The target was the GreA/GreB family elongation factor of Dokdonella immobilis: MKKKPEITLSRVDAERLERMLESPDYKSFPGRRELEEEIARARIVEPTQVPASVVTMNSSVRFRIASSGSTFSLTLVYPRDAGRSSDTISILAPVGSALLGLSEGDEIAWPAPGGGMLNVEIVEVTYQPERSGDFAA

The starting design was a helical minibinder of 91 residues: MEELIERMKRLAERIEDLEDRGEIMDAFYEILLIMEILASNFGDPEEYLDVEKMERVFDLIERGDYERAKRVLRELIEAYLELLEELRRRR

The predicted pose of the binder on its target:
């Protein structure tokens, strides 16, 4: 495959992520360039138009390691919101940036230490702010 | 925190019984995920993310050296379990 699939972002998430990336605090981190590229080619929609199956900022997602069937549940957050519980993951983390904008049934191409790519599958978006009407999350 | 501790304890109990690539790679993924969660939630990534050991494990798995991969994973499991217990006491 020559290109990653297009991700879907709400306009609100796209604007907030772009402002985050312009901040001096986040000018340099692993994966910054890849995140910028994903945002630049994303399908941008209004929050009410985001399909319920899409992982958005502040969504909770259940995913599975393909070979064992083991599942994990995480909430994707902006860095300042990390640490609210032990199940948050920052957008700056490799698994976090790999989740953004994917849909239920998509595979996550998670970069491994040492250069490999690890595959996990999105099983369910268990909470999405856009579907719950909670845009202040 | 209790969930992360329980996951790590289960890994510690099972690591010697893992024999094929898929099982060992799954243990690697679970530890990597816990490391990324700790780095995201509890401060300095260098304090919680042992990138060099994880790179070594991945390379060992790719080369089929599962015995060494398990030995390094066991060291990581023990170290992170001690760290998780310490973090629980502070919180």
């Amino acid at each position: 495959m020559k290109k990653k699939p297009e991700i879907t972002l709400s306009r609100v998430d796209a604007e907030r992520l772009e402002r985050m990336l312009e901040s001096p605090d986040y000018k340099s981190f692993p994966g910054r360039r890849e995140l910028e590229e994903e945002i630049a080619r994303a399908r941008i929609v209004e929050p009410t138009q985001v399909p319920a199956s899409v992982v958005t900022m502040n969504s909770s997602v259940r995913f599975r390691i393909a070979s064992s069937g083991s599942t994990f549940s995480l909430t994707l957050v902006y860095p300042r919101d990390a640490g609210r519980s032990s199940d948050t993951i920052s957008i700056l983390a490799p698994v976090g940036s790999a989740l953004l904008g994917l849909s239920e049934g998509d595979e996550i191409a998670w970069p491994a230490p040492g250069g490999g790519m690890l595959n996990v599958e999105i099983v369910e978006v268990t909470y999405q702010p856009e579907r719950s009407g909670d845009f202040a999350a | 925190m209790e969930e992360l501790i329980e996951r790590m304890k289960r890994l510690a109990e099972r690591i010697e019984d893992l024999e094929d690539r898929g099982e060992i790679m799954d243990a690697f993924y679970e530890i990597l995920l816990i490391m990324e969660i700790l780095a995201s939630n509890f401060g300095d990534p260098e304090e919680y993310l042992d990138v060099e050991k994880m790179e070594r494990v991945f390379d060992l798995i790719e080369r089929g050296d599962y015995e060494r991969a398990k030995r390094v994973l066991r060291e990581l499991i023990e170290a992170y379990l001690e760290l998780l217990e310490e973090l629980r006491r502070r919180r």

The site centred on a nonpolar patch formed by target F63, F72, L74, V95 and W110. Target loops around S67, G83 and P113 bordered it, and exposed backbone offered hydrogen-bond partners. The binder laid helix 2 across this surface, supported by helices 1 and 3. Every structure and binding outcome described here was computed, not measured. Each mutant was made from, and compared with, the incumbent, the best design up to that point.

L33→M changed a helix 2 leucine that sat against target F63, F72, V95 and W110. Predicted affinity was about the same, and leucine stayed. Methionine kept these partners except W110, suggesting that the patch could accept another flexible, nonpolar side chain of similar size.

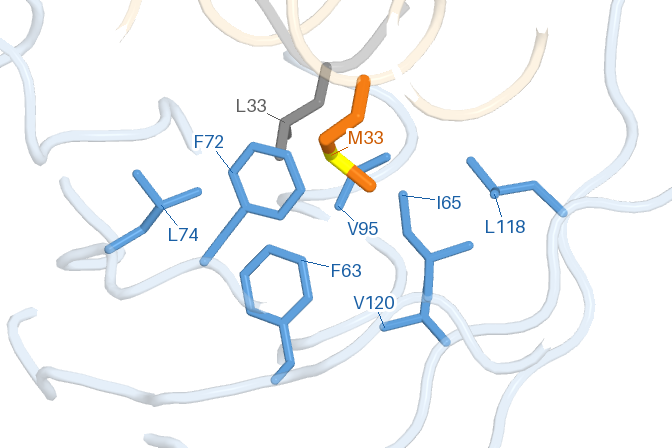
L33→M near target F63, F72 and V95, with the old side chain gray, the new one orange and target residues blue. Dashes in these pictures mark polar contacts in a single prediction; the discussion ignores those that don't recur across predictions.

E36→V replaced a helix 2 glutamate that lay against target P94, V95 and W110 and hydrogen-bonded to W110 and the V95 backbone. By the model, this mutant was less likely to bind. Valine made no lasting contact with the target, probably because its short side chain had neither the reach nor the hydrogen-bond acceptors of glutamate.

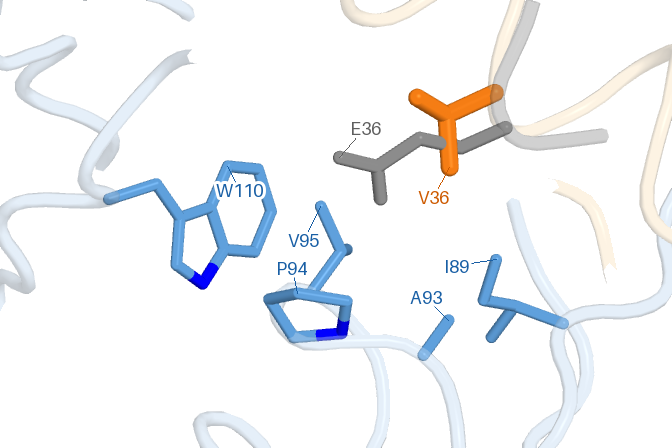
E36→V beside target P94, V95 and W110.

S40→A + N41→L altered neighbours late in helix 2. The serine had touched target I89 and bonded to the S90 backbone, while the asparagine had hydrogen-bonded to target G83 and T88. Predicted affinity was far lower. The binder could not be placed reliably, plausibly because nonpolar side chains left those polar groups unsatisfied, though neither mutation was tested alone.

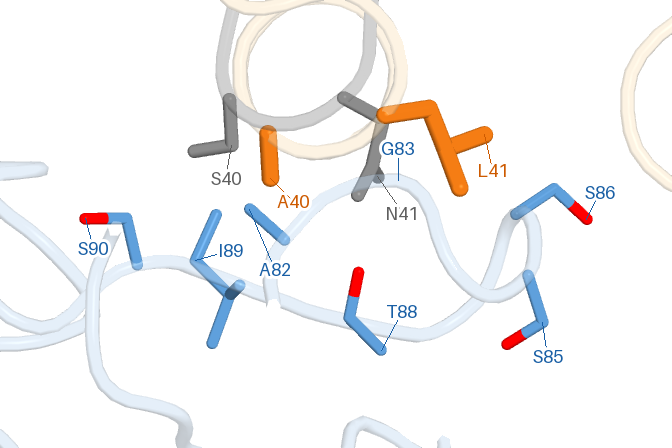
S40→A + N41→L, laid onto the incumbent's pose, near target G83, T88 and S90.

E30→I + N41→L combined the same asparagine replacement with a change to a helix 2 glutamate resting on target F72. The pair was much less likely to bind, by the model, and no dependable complex emerged. The recurrence of N41→L cast suspicion on the loss of the amide, without clearing its companion mutation.

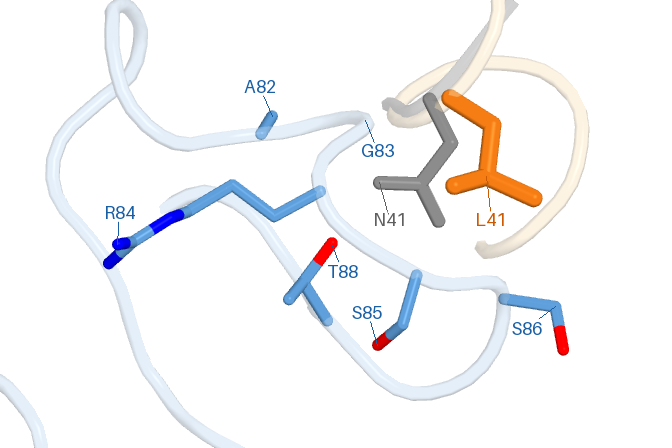
N41→L, superimposed on the incumbent's pose, beside target G83 and T88.

In L33→Y + E55→V, the leucine on the nonpolar patch changed along with a helix 3 glutamate that touched target P113. Modelled affinity fell sharply, and the binding arrangement was uncertain. Since methionine had been tolerated at position 33, tyrosine's rigid ring or its hydroxyl may have fitted poorly, but the valine could also have contributed.

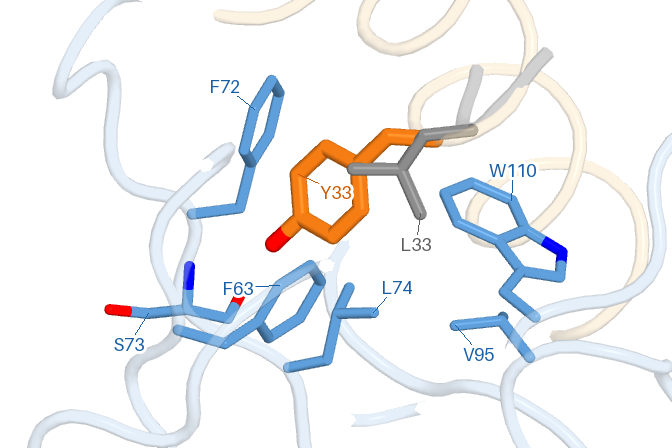
L33→Y, laid onto the incumbent's pose, among target F63, F72, V95 and W110.

E36→D + N41→F shortened the glutamate that bonded to target V95 and W110 and put a ring in place of the amide facing target G83 and T88. Binding became far less likely in the model, which found no convincing placement. Aspartate kept the charge but may have lacked the reach, and phenylalanine could offer no side-chain hydrogen bonds.

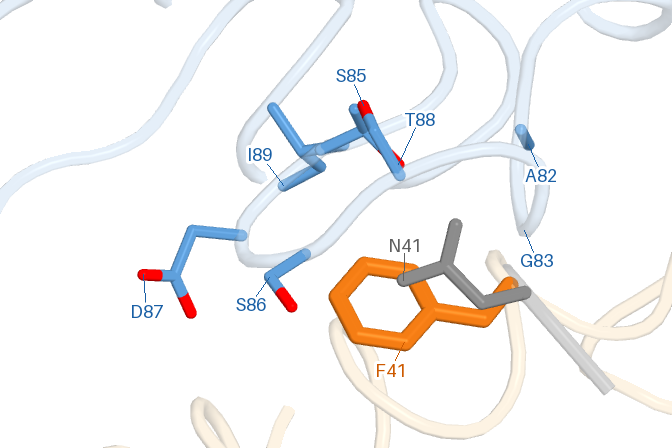
N41→F near target G83, S86 and T88.

S40→I + N41→S changed the polar pair that bonded to target S90, G83 and T88. The result was a much lower predicted affinity, with no trustworthy structure of the complex. Serine at position 41 may have been too short to stand in for asparagine, or the branched isoleucine may have crowded the target strand.

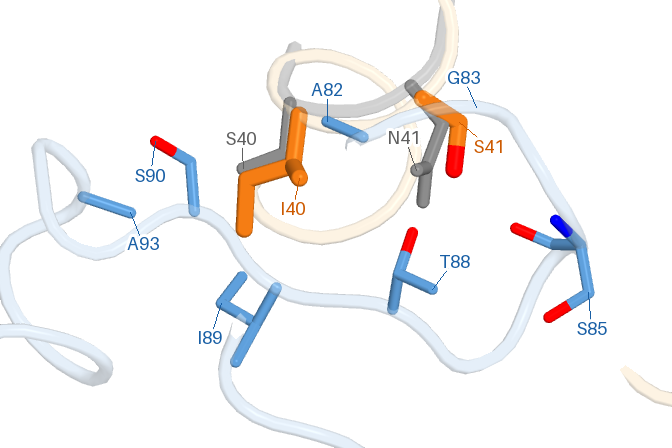
S40→I + N41→S, overlaid on the incumbent's pose, near target T88, I89 and S90.

S40→F + E55→Y placed aromatic rings where the binder had met target I89 and S90, and target P113, respectively. Predicted affinity was essentially unchanged, and the pair was not kept. Phenylalanine reached target P30, L92, A93 and P94, tyrosine touched target G114, and binder N41 traded its backbone partner from target G83 to S90. New packing may have offset the lost serine hydrogen bond, which was evidently dispensable in this setting.

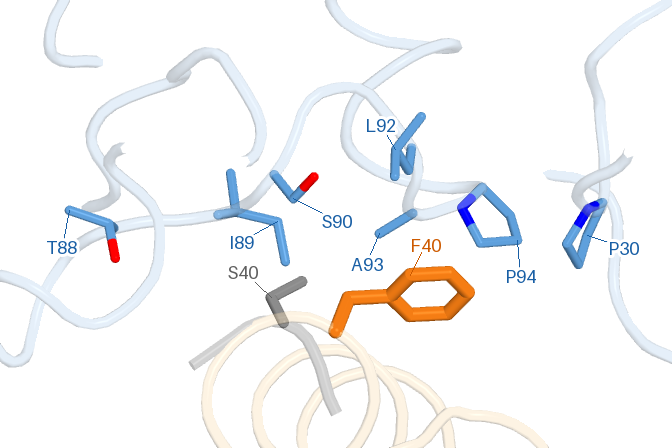
S40→F beside target P30, L92, A93 and P94.

D26→R reversed the charge of a helix 2 residue that touched target I65 and hydrogen-bonded to target S67 and the S68 backbone. The model found this mutant about as likely to bind, so the incumbent stood. Arginine rested on target S68 without those bonds, while binder Y29 gained contact with target W110. The aspartate's bonds appeared to be replaceable.

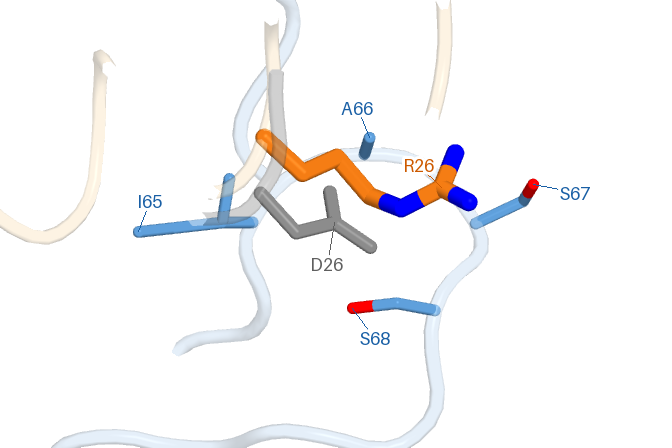
D26→R near target I65, S67 and S68.

D44→V changed a residue in the loop after helix 2 that had no persistent target contact. Predicted affinity was far higher, and the mutant became the incumbent. Valine made no persistent contact either, although binder E46 now touched target P30 and some contacts elsewhere lapsed. These shifts did not readily explain so large a gain; removing the charge may have favored a loop shape better suited to the target.

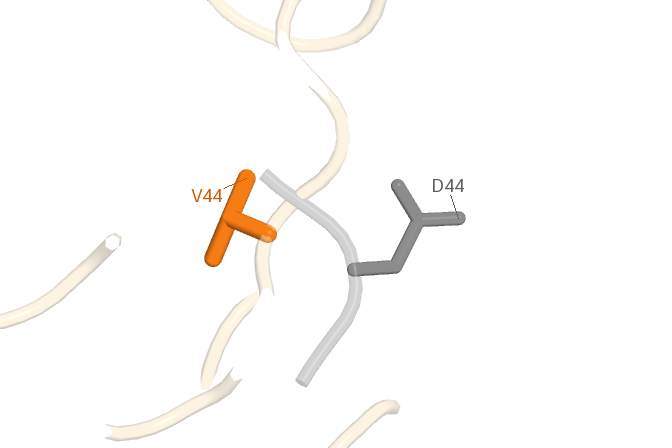
D44→V, with no target residue close enough to be drawn.

E36→K + M54→Y, made with V44 in place, reversed the charge facing target V95 and W110 and enlarged a helix 3 methionine lying on target P113. This mutant was far less likely to bind, by the model. The binder sat differently, its lysine touching target F72 and forming a salt bridge with target D87, its tyrosine meeting target S86. Lysine cannot accept hydrogen bonds as glutamate does, which may have undone the original arrangement.

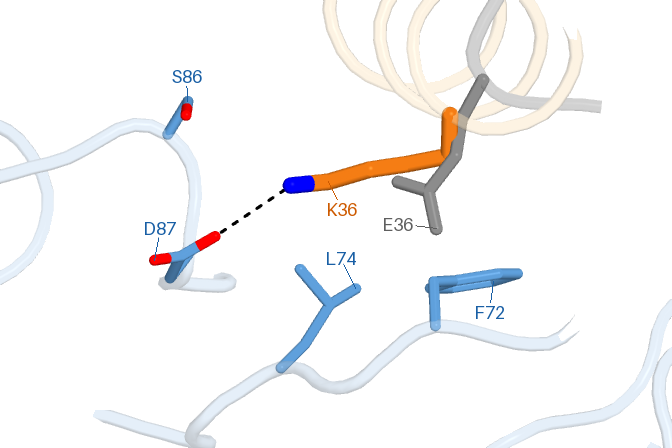
E36→K near target F72 and D87, with the old binder laid onto the new pose.

L4→F + I34→A enlarged a helix 1 leucine with no regular target partner and trimmed a helix 2 isoleucine that touched target F72. A large drop in predicted affinity followed. Phenylalanine reached target S86, but alanine lost hold of target F72, as did binder I37. Thinner packing around that ring was a plausible cause, though the added bulk in helix 1 could have shared the blame.

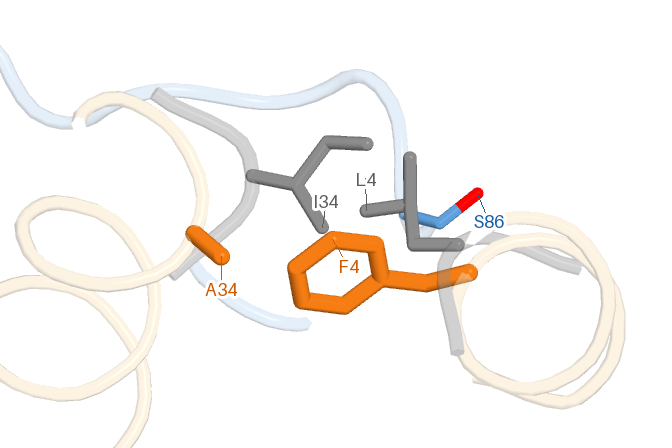
L4→F + I34→A with target S86, the old binder laid onto the new pose.

I37→Y replaced a helix 2 isoleucine nestled among target F72, L74 and I89. Computed affinity was much lower, and the binder's position could no longer be assigned with confidence. The space probably suited a compact aliphatic group better than a long ring with a polar tip.

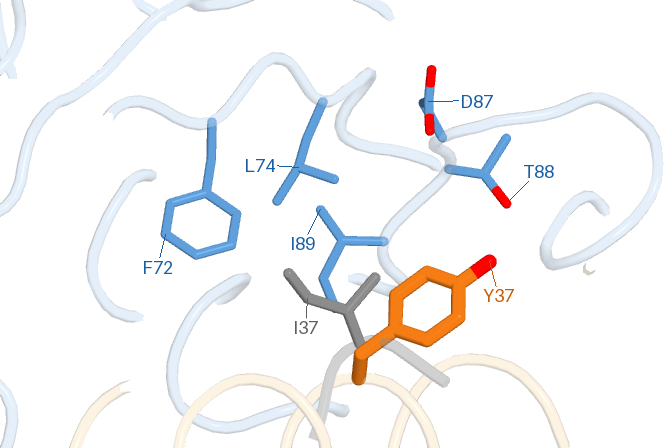
I37→Y, laid onto the incumbent's pose, among target F72, L74 and I89.

E46→I altered the loop glutamate that leaned on target P30. Predicted affinity held about level, and glutamate was retained. Isoleucine touched the same proline, suggesting that this contact did not depend on charge.

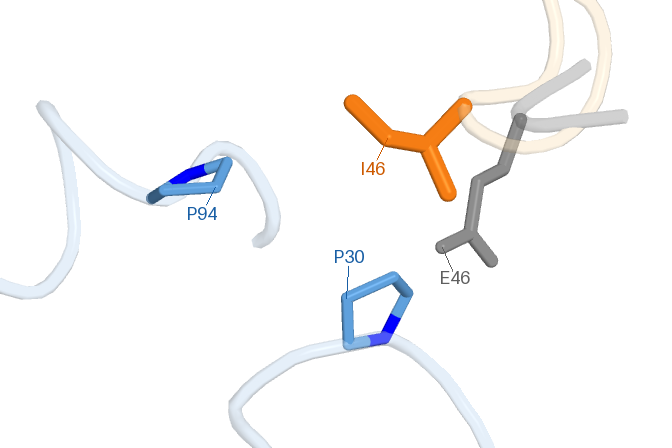
E46→I beside target P30 and P94.

L32→A + Y80→F shortened a helix 2 leucine touching target P113 and removed a hydroxyl from a helix 4 residue with no stable target contact. By the model, the mutant was more likely to bind, and it became the incumbent. Alanine still touched target P113, binder E36 shifted its packing from target V95 to A93, and binder E3 came near the like-charged target D87. A smaller residue may have let helix 2 settle differently, but an effect of F80 on the binder's fold was also possible.

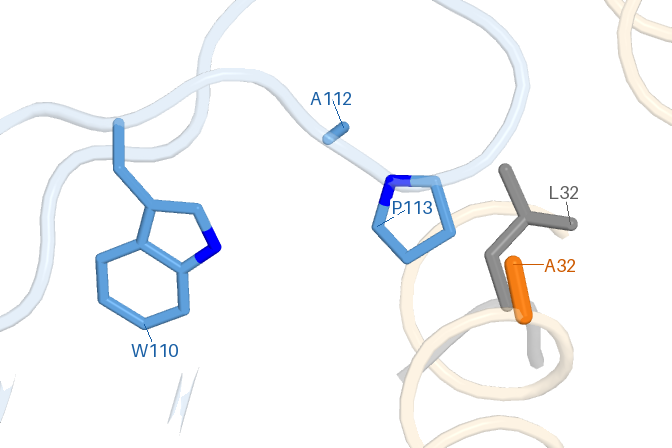
L32→A near target W110, A112 and P113.

D26→E + F28→L lengthened the aspartate that bonded to target S67 and lay against S68, and replaced a helix 2 phenylalanine that grazed target P113. Predicted affinity was lower than the new incumbent's. Glutamate only brushed the target serines, leucine made no lasting contact, and binder E30 left target F72. Because arginine had earlier been tolerated at position 26, the lost hydrogen bond alone was a doubtful explanation.

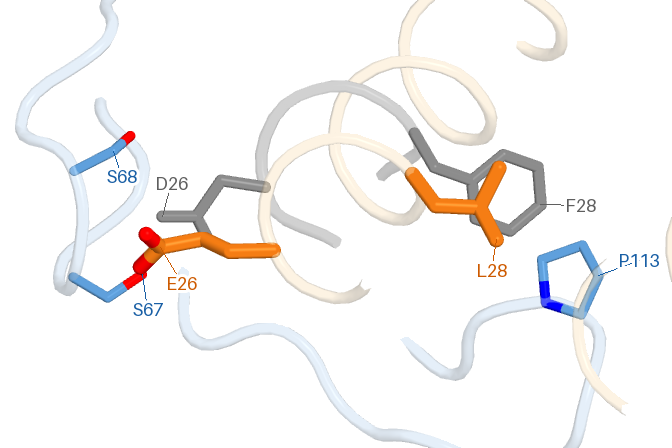
D26→E + F28→L with target S67, S68 and P113.

E30→F + E55→H replaced a glutamate that bonded to target S70 and rested on F72, and another that touched target G114. The model made binding far less likely. Phenylalanine met target I65 and F72 without the hydrogen bond, and histidine touched target P113; meanwhile binder R7 lost target F72 and binder L33 lost target V95. The new phenyl ring may have displaced useful packing, although its effect was not isolated.

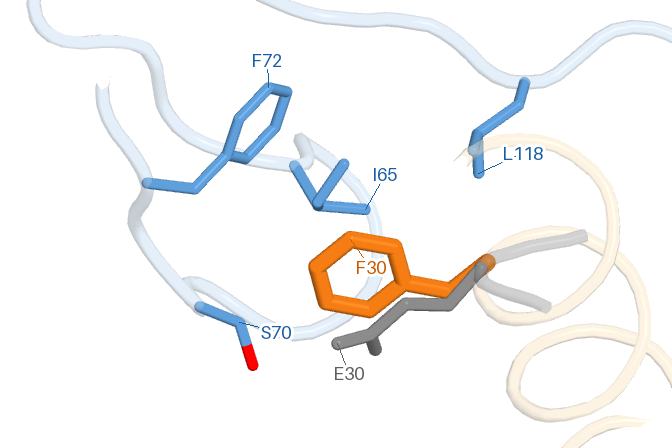
E30→F beside target I65, S70 and F72.

The best design overall carried L32→A + D44→V + Y80→F, with a confidently modelled interface and far higher predicted affinity than the start: MEELIERMKRLAERIEDLEDRGEIMDAFYEIALIMEILASNFGVPEEYLDVEKMERVFDLIERGDYERAKRVLRELIEAFLELLEELRRRR

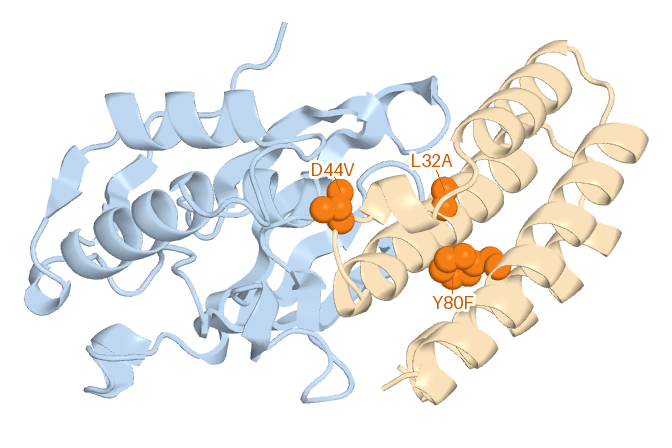
The final complex, with the target pale blue, the binder pale orange and side chains that differ from the start as orange spheres.

Against this target, the predictions favored a helix with a nonpolar centre and well-placed polar anchors. Binder L33, I34 and I37 covered the patch around target F72, where medium-sized aliphatic residues fared best; mutants with tyrosine at 33 or 37, or alanine at 34, fared badly. Glutamate at binder position 36 reached the target V95 backbone, and asparagine at 41 bonded to target G83 and T88. Every mutant replacing either anchor had lower predicted affinity, although N41 was never changed alone.

Binder positions 26, 40, 46 and 55 each accepted a very different side chain in some setting. The favored changes were valine at loop position 44, which touched target F29 in the final complex, and alanine at 32 together with phenylalanine at 80. The predictions thus favored adjusting the periphery, while avoiding bulky rings over the central patch and the loss of either polar anchor.